# Fitting a minibinder to ribosomal protein uS10

A methionine on the face of a helix marks this site on uS10, a small ribosomal subunit protein from Spiroplasma. Beside it lie a valine, a threonine and the hydrophobic side chains of neighbouring strands. The structures here are predictions, and every change in binding is computed from them rather than measured.

Target sequence: MAQTRMRIKLKGYDHRVVDQSISKIIEAGQAAGAEVKGPIPLPTDKEIITIIRATHKYKDSREQFERRTHKRVIDIINPSVKVMDTLTRVQLPSGVEIEVK

Starting minibinder, 63 residues: SEAAFEAELAALRPLFRRIARLPDERRVKLYAEMVYDNYPQKVSPERVERIRRLFEEVVEEER

Predicted structure:
Amino acid sequence: MAQTRMRIKLKGYDHRVVDQSISKIIEAGQAAGAEVKGPIPLPTDKEIITIIRATHKYKDSREQFERRTHKRVIDIINPSVKVMDTLTRVQLPSGVEIEVK
Amino acid sequence: SEAAFEAELAALRPLFRRIARLPDERRVKLYAEMVYDNYPQKVSPERVERIRRLFEEVVEEER
Repeated sequence: MAQTRMRIKLKGYDHRVVDQSISKIIEAGQAAGAEVKGPIPLPTDKEIITIIRATHKYKDSREQFERRTHKRVIDIINPSVKVMDTLTRVQLPSGVEIEVK
Repeated sequence: SEAAFEAELAALRPLFRRIARLPDERRVKLYAEMVYDNYPQKVSPERVERIRRLFEEVVEEER
């Protein structure tokens, strides 16, 4: 009676690209007959990037940028080999990182 | 049954062949592990190892 759950997590800096990508995965899974749960947004990671130019004469010349990592997760319940095959065919743009657990 | 499992191994071979041909080695590893970890039937560690060996055979055949 074991129920298998395959969790797919997408991460990226552009939330629009991440959302488009997770939608493609959901559509592919559903087309293959999978039961899909989600998408569930996970907390956004924030990173501060400070740039200091070595040739600047001004003492406190700094620029700061904020980079956010947007994350989404879905669960696929009892994935078949057909579902896994379909997932390997989904093309993901650069800037999106996929993890499968 | 052992016969049913061997039939499922044979069904996995085309999927593994396609995964092995992917140009991105990170995707090859990701999708191979997806199959090992999410195989649709509950299997013993010995059978998981047989699934892994099948992928290794396929990778060698594709070289």

The binder's first helix follows the target helix from V81 to R89. Its second covers that methionine, M84, and reaches the target's strands at M6 and I98 to V100. Each step applies a few swaps to the best design so far, the current lead, and only an improvement is carried forward.

## The hydrophobic patch and its polar rim

Step 1 makes the swaps L15->I, M34->V and Y39->R. Binder L15 rests on target D85, M34 lies against target M6, M84 and V100, and Y39 grazes target T4. This binder is predicted to be a far weaker hit than the starting design, and it has no reliable pose. Valine may be too short to replace methionine, though the other swaps could share the blame.

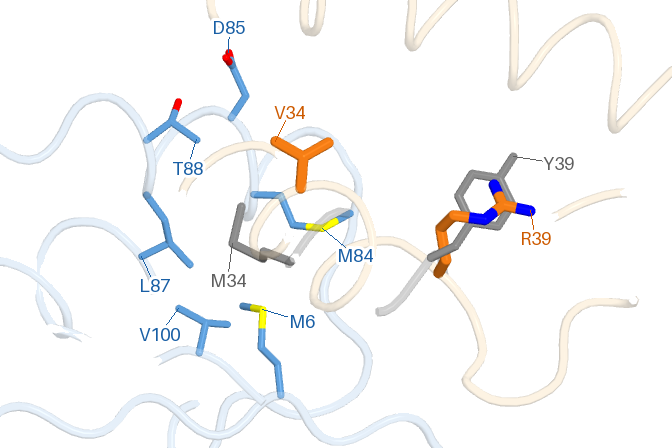
M34->V and Y39->R overlaid on the earlier pose near target M6, M84 and V100, with old side chains gray, new ones orange and target residues blue. Each close-up shows one of several predicted models, with close polar atoms joined by dashes; the text counts only contacts that most of the models share.

Step 2 pairs R18->V with Y31->R. Binder R18 forms a salt bridge with target D85, hydrogen-bonds to its backbone and to T88, and lies against the like-charged R89. Binder Y31 also leans on T88. Modelled with the target, the variant appears to bind far more weakly and cannot be placed with confidence. Both swaps plausibly disturb the covering of T88.

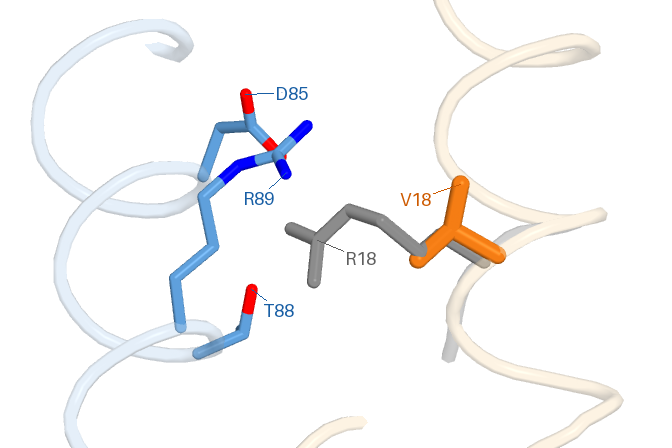
R18->V overlaid on the earlier pose, beside target D85, T88 and R89.

## The end of the second helix

Step 3 introduces N38->V and P45->E. Binder N38 touches target M6, while P45, in the third helix, has no steady partner. The pair is predicted to improve binding, and the variant becomes the current lead. V38 keeps M6 and adds target P79. Binder A11, D37 and Y39 pick up target V81, K101 and M84 respectively, while V35 eases off M84. Valine probably suits these nonpolar surroundings better than an amide, but its effect cannot be separated from that of E45.

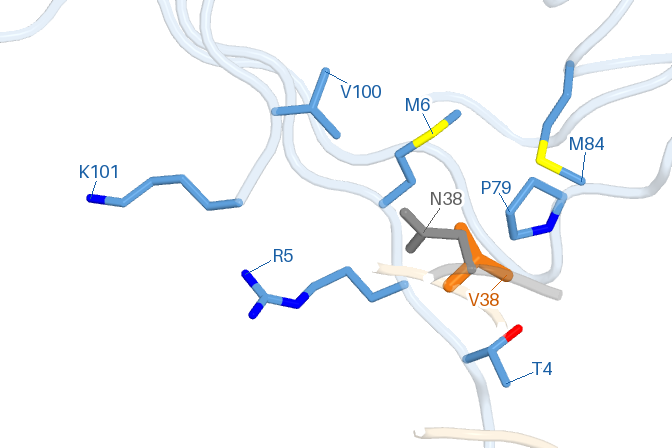
N38->V among target M6, P79, M84 and V100.

Step 4 tries V35->L and Q41->I. Binder V35 only brushes target M84, whereas Q41 sits against target T4 and hydrogen-bonds to the backbone of R5. The substitutions sharply reduce predicted affinity, leaving no dependable pose. Isoleucine's side chain cannot make that hydrogen bond, and leucine may crowd M84.

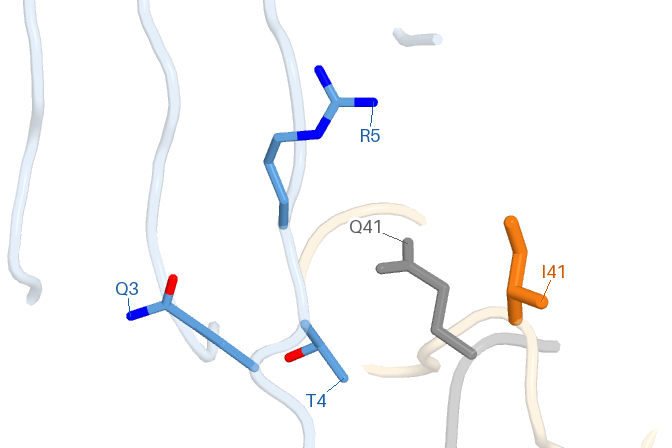
Q41->I superimposed on the earlier pose, near target Q3, T4 and R5.

Step 5 alters the binder by P40->A and R50->E, at positions with no steady target contact in the current lead. Its computed grip tightens, and both swaps are kept. Neither new residue engages the target, but binder R26 gains a salt bridge to target E97, and V38 takes over from Y39 against target M84. Removing a proline might let the helix settle differently, though the contacts offer no direct explanation.

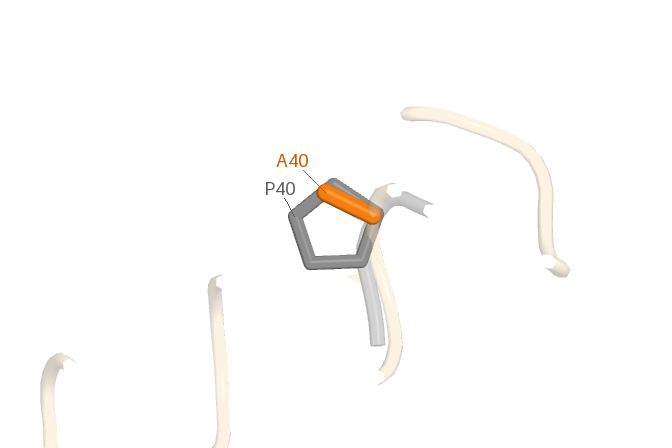
P40->A, with no target residue near enough to be drawn.

## Along the target helix

Step 6 brings A11->E and Y36->F. Binder A11 touches target V81, and Y36 makes no lasting contact. The predicted hit is comparable to the current lead, so the swaps are left behind. E11 still meets V81, and binder V35 and Y39 settle against target M84. Both positions seem to have some latitude.

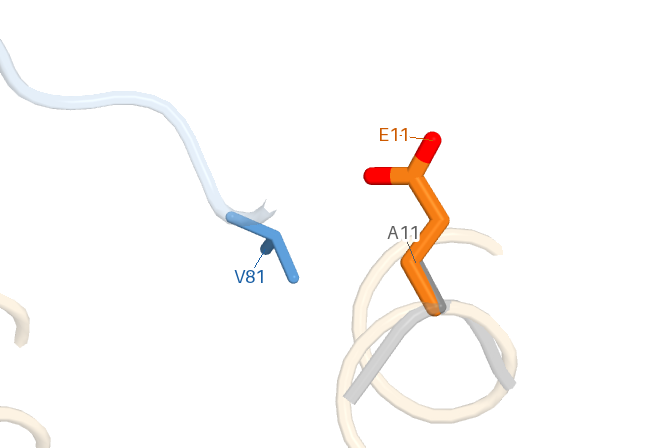
A11->E next to target V81.

Step 7 combines R18->I, Y31->H and Q41->R. Binder R18 bonds to target D85 and T88, Y31 covers T88, and Q41 holds target T4 and R5. In the model, this variant looks a much weaker binder and finds no convincing pose. Disturbing both ends of the interface at once is the likely problem.

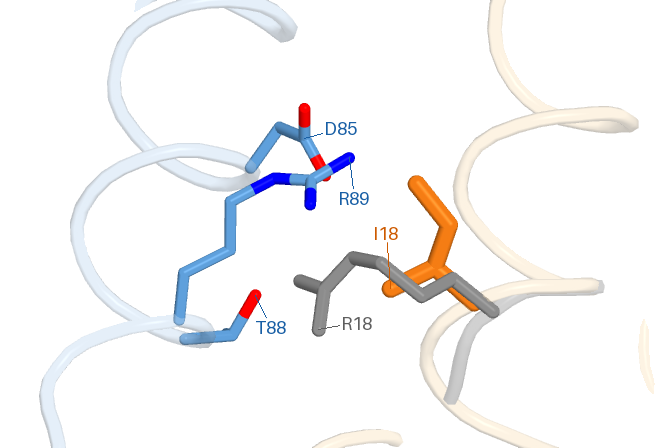
R18->I laid over the earlier pose, with target D85, T88 and R89.

Step 8 makes R18->Q, Y31->R and V38->L. The first two binder positions converge on target T88, while V38 nestles among target M6, P79 and M84. Together the swaps are expected to weaken binding greatly, and no clear pose emerges. As in step 2, arginine at 31 puts a charge where an aromatic ring was, which may be costly; leucine may also be too large at 38.

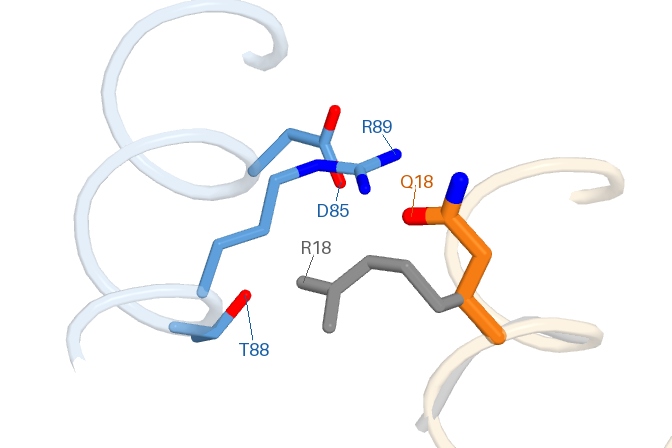
R18->Q overlaid on the earlier pose, facing target D85, T88 and R89.

Step 9 tests R18->H and L30->E. Binder R18 spans target D85, T88 and R89, and L30 lies on target I98 and V100. The substitutions are roughly neutral for predicted affinity and are not kept. H18 gives up D85 but retains the T88 hydrogen bond and the R89 contact, while E30 hydrogen-bonds to the V100 backbone. Binder L15 gains target M84, and I19 gains T88. The D85 salt bridge therefore looks dispensable, although gains and losses could be cancelling.

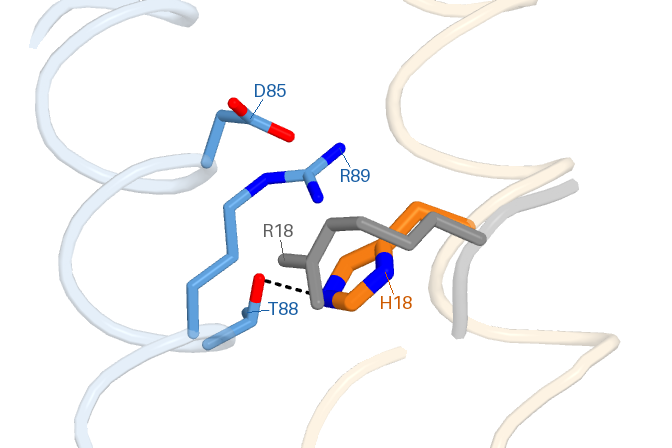
R18->H beside target D85, T88 and R89.

Step 10 changes the binder by L15->A and Q41->L. L15 covers target V81 and D85, and Q41 meets target T4 and the R5 backbone. The modelled grip loosens drastically, and the pose becomes uncertain. Alanine probably leaves a gap against the helix, while leucine removes the hydrogen bond to the strand.

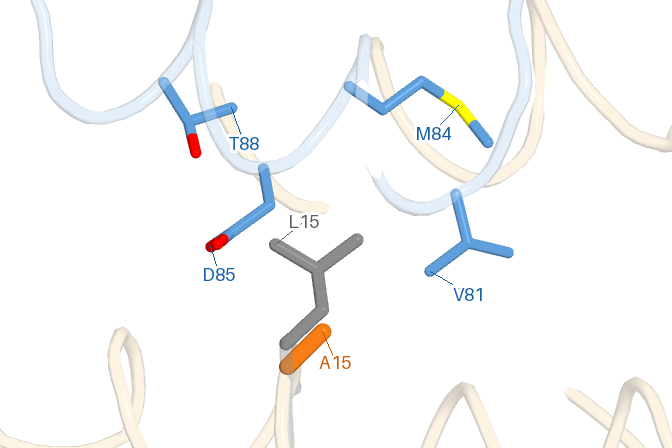
L15->A set on the earlier pose, near target V81, M84, D85 and T88.

Step 11 applies L15->M, R18->L and L30->F. Binder L15 and R18 line the target helix from V81 to R89, and L30 contacts target I98 and V100. The result is a far weaker predicted hit than the current lead, with no trustworthy pose. Hydrophobic side chains alone seem insufficient: leucine cannot hydrogen-bond to T88, and the other two may fit poorly.

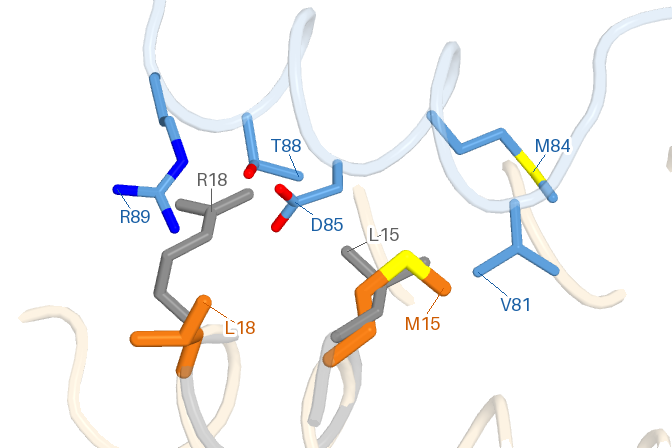
R18->L and L15->M with target V81, M84, D85, T88 and R89.

## Where helix and strands meet

Step 12 makes E8->D, M34->F and K42->F. Binder E8 skims target V81, M34 now touches target M6 and I8, and K42 rests on target T4. Modelled in complex, the variant seems a far weaker binder, and its placement is unreliable. A rigid ring may not fit the space that flexible methionine occupies, though that swap is not isolated.

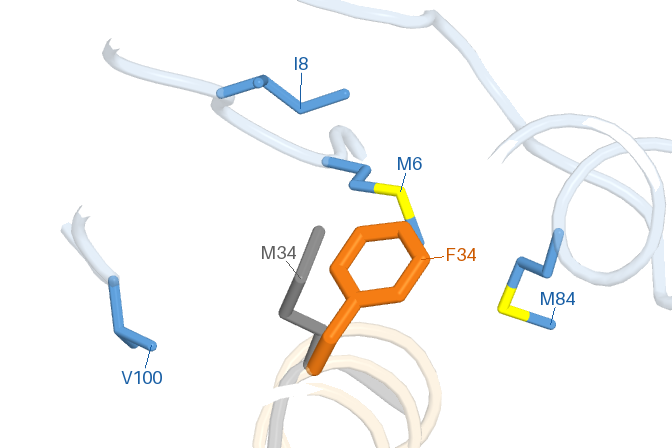
M34->F overlaid on the earlier pose, among target M6, I8, M84 and V100.

Step 13 brings together R18->H, P23->H and Y36->F. Binder R18 engages target D85, T88 and R89, while the loop residue P23 and the helical Y36 have no steady partners. The swaps improve predicted binding, and all pass into the current lead. As in step 9, H18 hydrogen-bonds to T88 and lies against R89, while binder L15 gains target M84 and I19 gains T88. A shorter, mostly neutral histidine may ease repulsion from R89 and allow closer packing. Still, R18->H and Y36->F each appeared in a neutral step, so no single swap can take the credit.

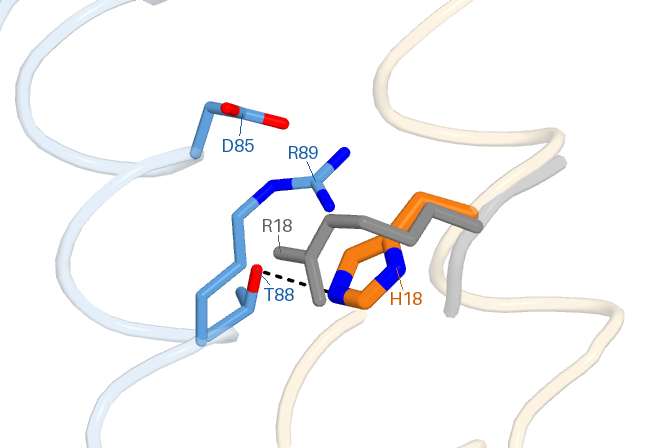
R18->H facing target D85, T88 and R89.

Step 14 tries R27->M, L30->S and M34->R. Binder R27 grazes target L92 and I98, L30 runs along target I98 to V100, and M34 contacts target M6, M84 and V100. The substitutions greatly reduce computed affinity. M27 has no steady contact, S30 scarcely reaches the strand, and R34 keeps only M6. Since glutamate was tolerated at 30, a charge in the hydrophobic patch at 34 is the stronger suspect.

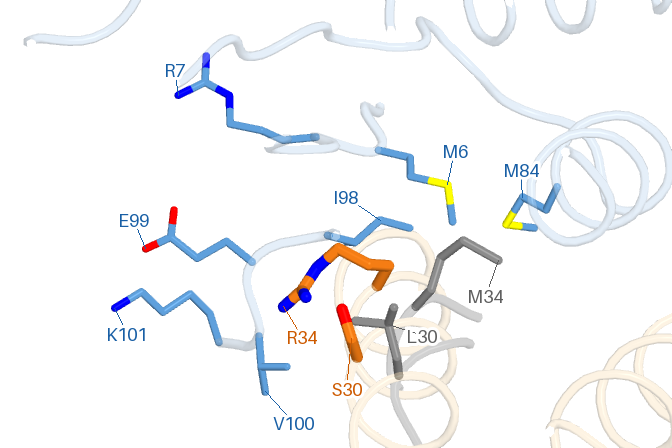
M34->R and L30->S near target M6, M84, I98, E99 and V100.

## The target's N-terminal segment and the adjoining patch

Step 15 alters the binder by Y39->K and K42->N. Y39 lightly touches target V81 and M84, and K42 lies on target T4. The predicted grip loosens, though less severely than in the previous step. K39 keeps the same glancing contacts, and N42 hydrogen-bonds to T4. That bond apparently fails to offset lost packing or a new charge beside nonpolar residues.

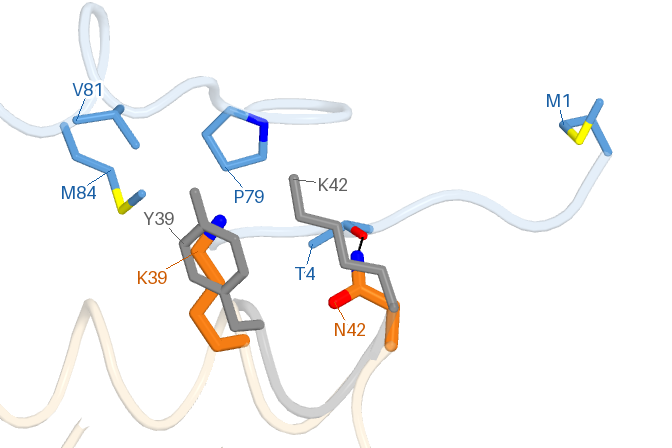
K42->N and Y39->K with target T4, P79, V81 and M84.

Step 16 pairs Y31->E with Q41->N. Binder Y31 covers target T88, and Q41 reaches target T4 and the R5 backbone. This binder is expected to be a much weaker hit than the current lead, and it lacks a well-defined pose. Glutamate is probably a poor substitute for the ring, and asparagine's amide may fall short of R5.

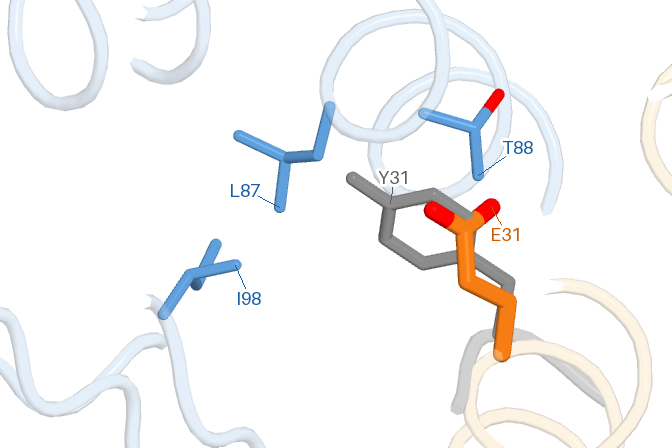
Y31->E superimposed on the earlier pose, near target L87, T88 and I98.

Step 17 introduces A11->K, M34->K and K42->E. Binder A11 meets target V81, M34 sits among target M6, M84 and V100, and K42 touches target T4. The modelled variant appears to bind far more weakly and cannot be docked reliably. As in step 14, burying a positive charge at 34 is a plausible cause.

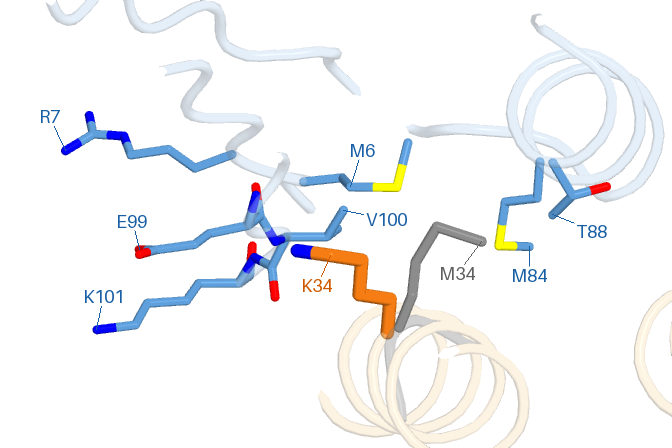
M34->K laid over the earlier pose, among target M6, M84 and V100.

Step 18 makes L30->I, V35->T and K42->A. Binder L30 lies along target I98 to V100, V35 against M84, and K42 against T4. These swaps are predicted to weaken binding greatly. The pose shifts: I30 keeps I98 and V100, but T35 and A42 hardly reach their partners, and binder M34 loses target M84. Several small packing losses seem to add up.

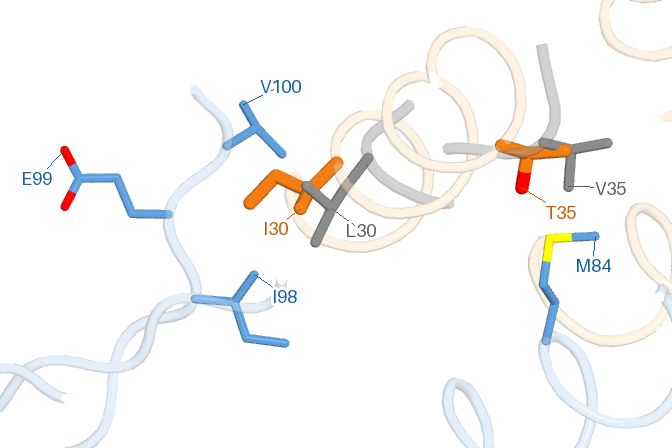
L30->I and V35->T beside target M84, I98, E99 and V100.

## The interface as a whole

The best design is the one from step 13, predicted to bind far better than the start and with a confidently modelled interface. It carries R18->H, P23->H, Y36->F, N38->V, P40->A, P45->E and R50->E.

Final sequence: SEAAFEAELAALRPLFRHIARLHDERRVKLYAEMVFDVYAQKVSEERVEEIRRLFEEVVEEER

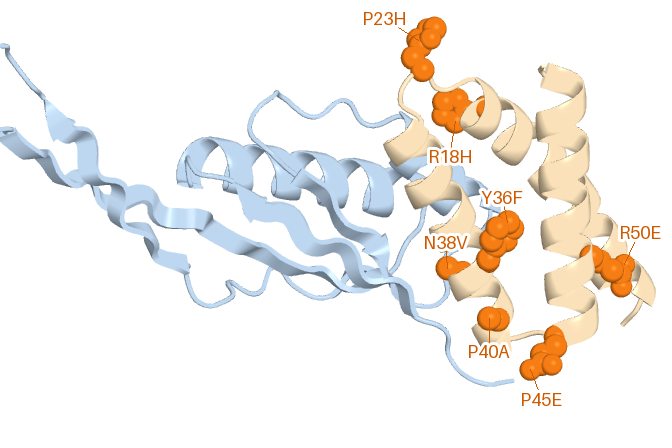
The final complex, with the target pale blue, the binder pale orange and side chains that differ from the start as orange spheres.

The predictions favor a closely fitted nonpolar surface over target M6, M84 and V100, built from methionine at binder position 34 and valines at 35 and 38. Along the target helix, they favor binder A11, L12 and L15 around V81, with I19 and the aromatic Y31 against T88. Binder L30 covers the target's I98 to V100 strand, although a glutamate that bonds to the backbone is tolerated there.

At the edges, the model favors a hydrogen bond from binder position 18 to target T88, which histidine supplies without a salt bridge. It also favors glutamine at 41 to reach the target's R5 backbone, and lysine at 42 against T4.

Because swaps always came in groups, the cautions are inferences. The predictions argue against charge or a different shape at binder position 34, replacing Y31 or Q41, a purely aliphatic residue at 18, and even conservative changes to L15 or V35.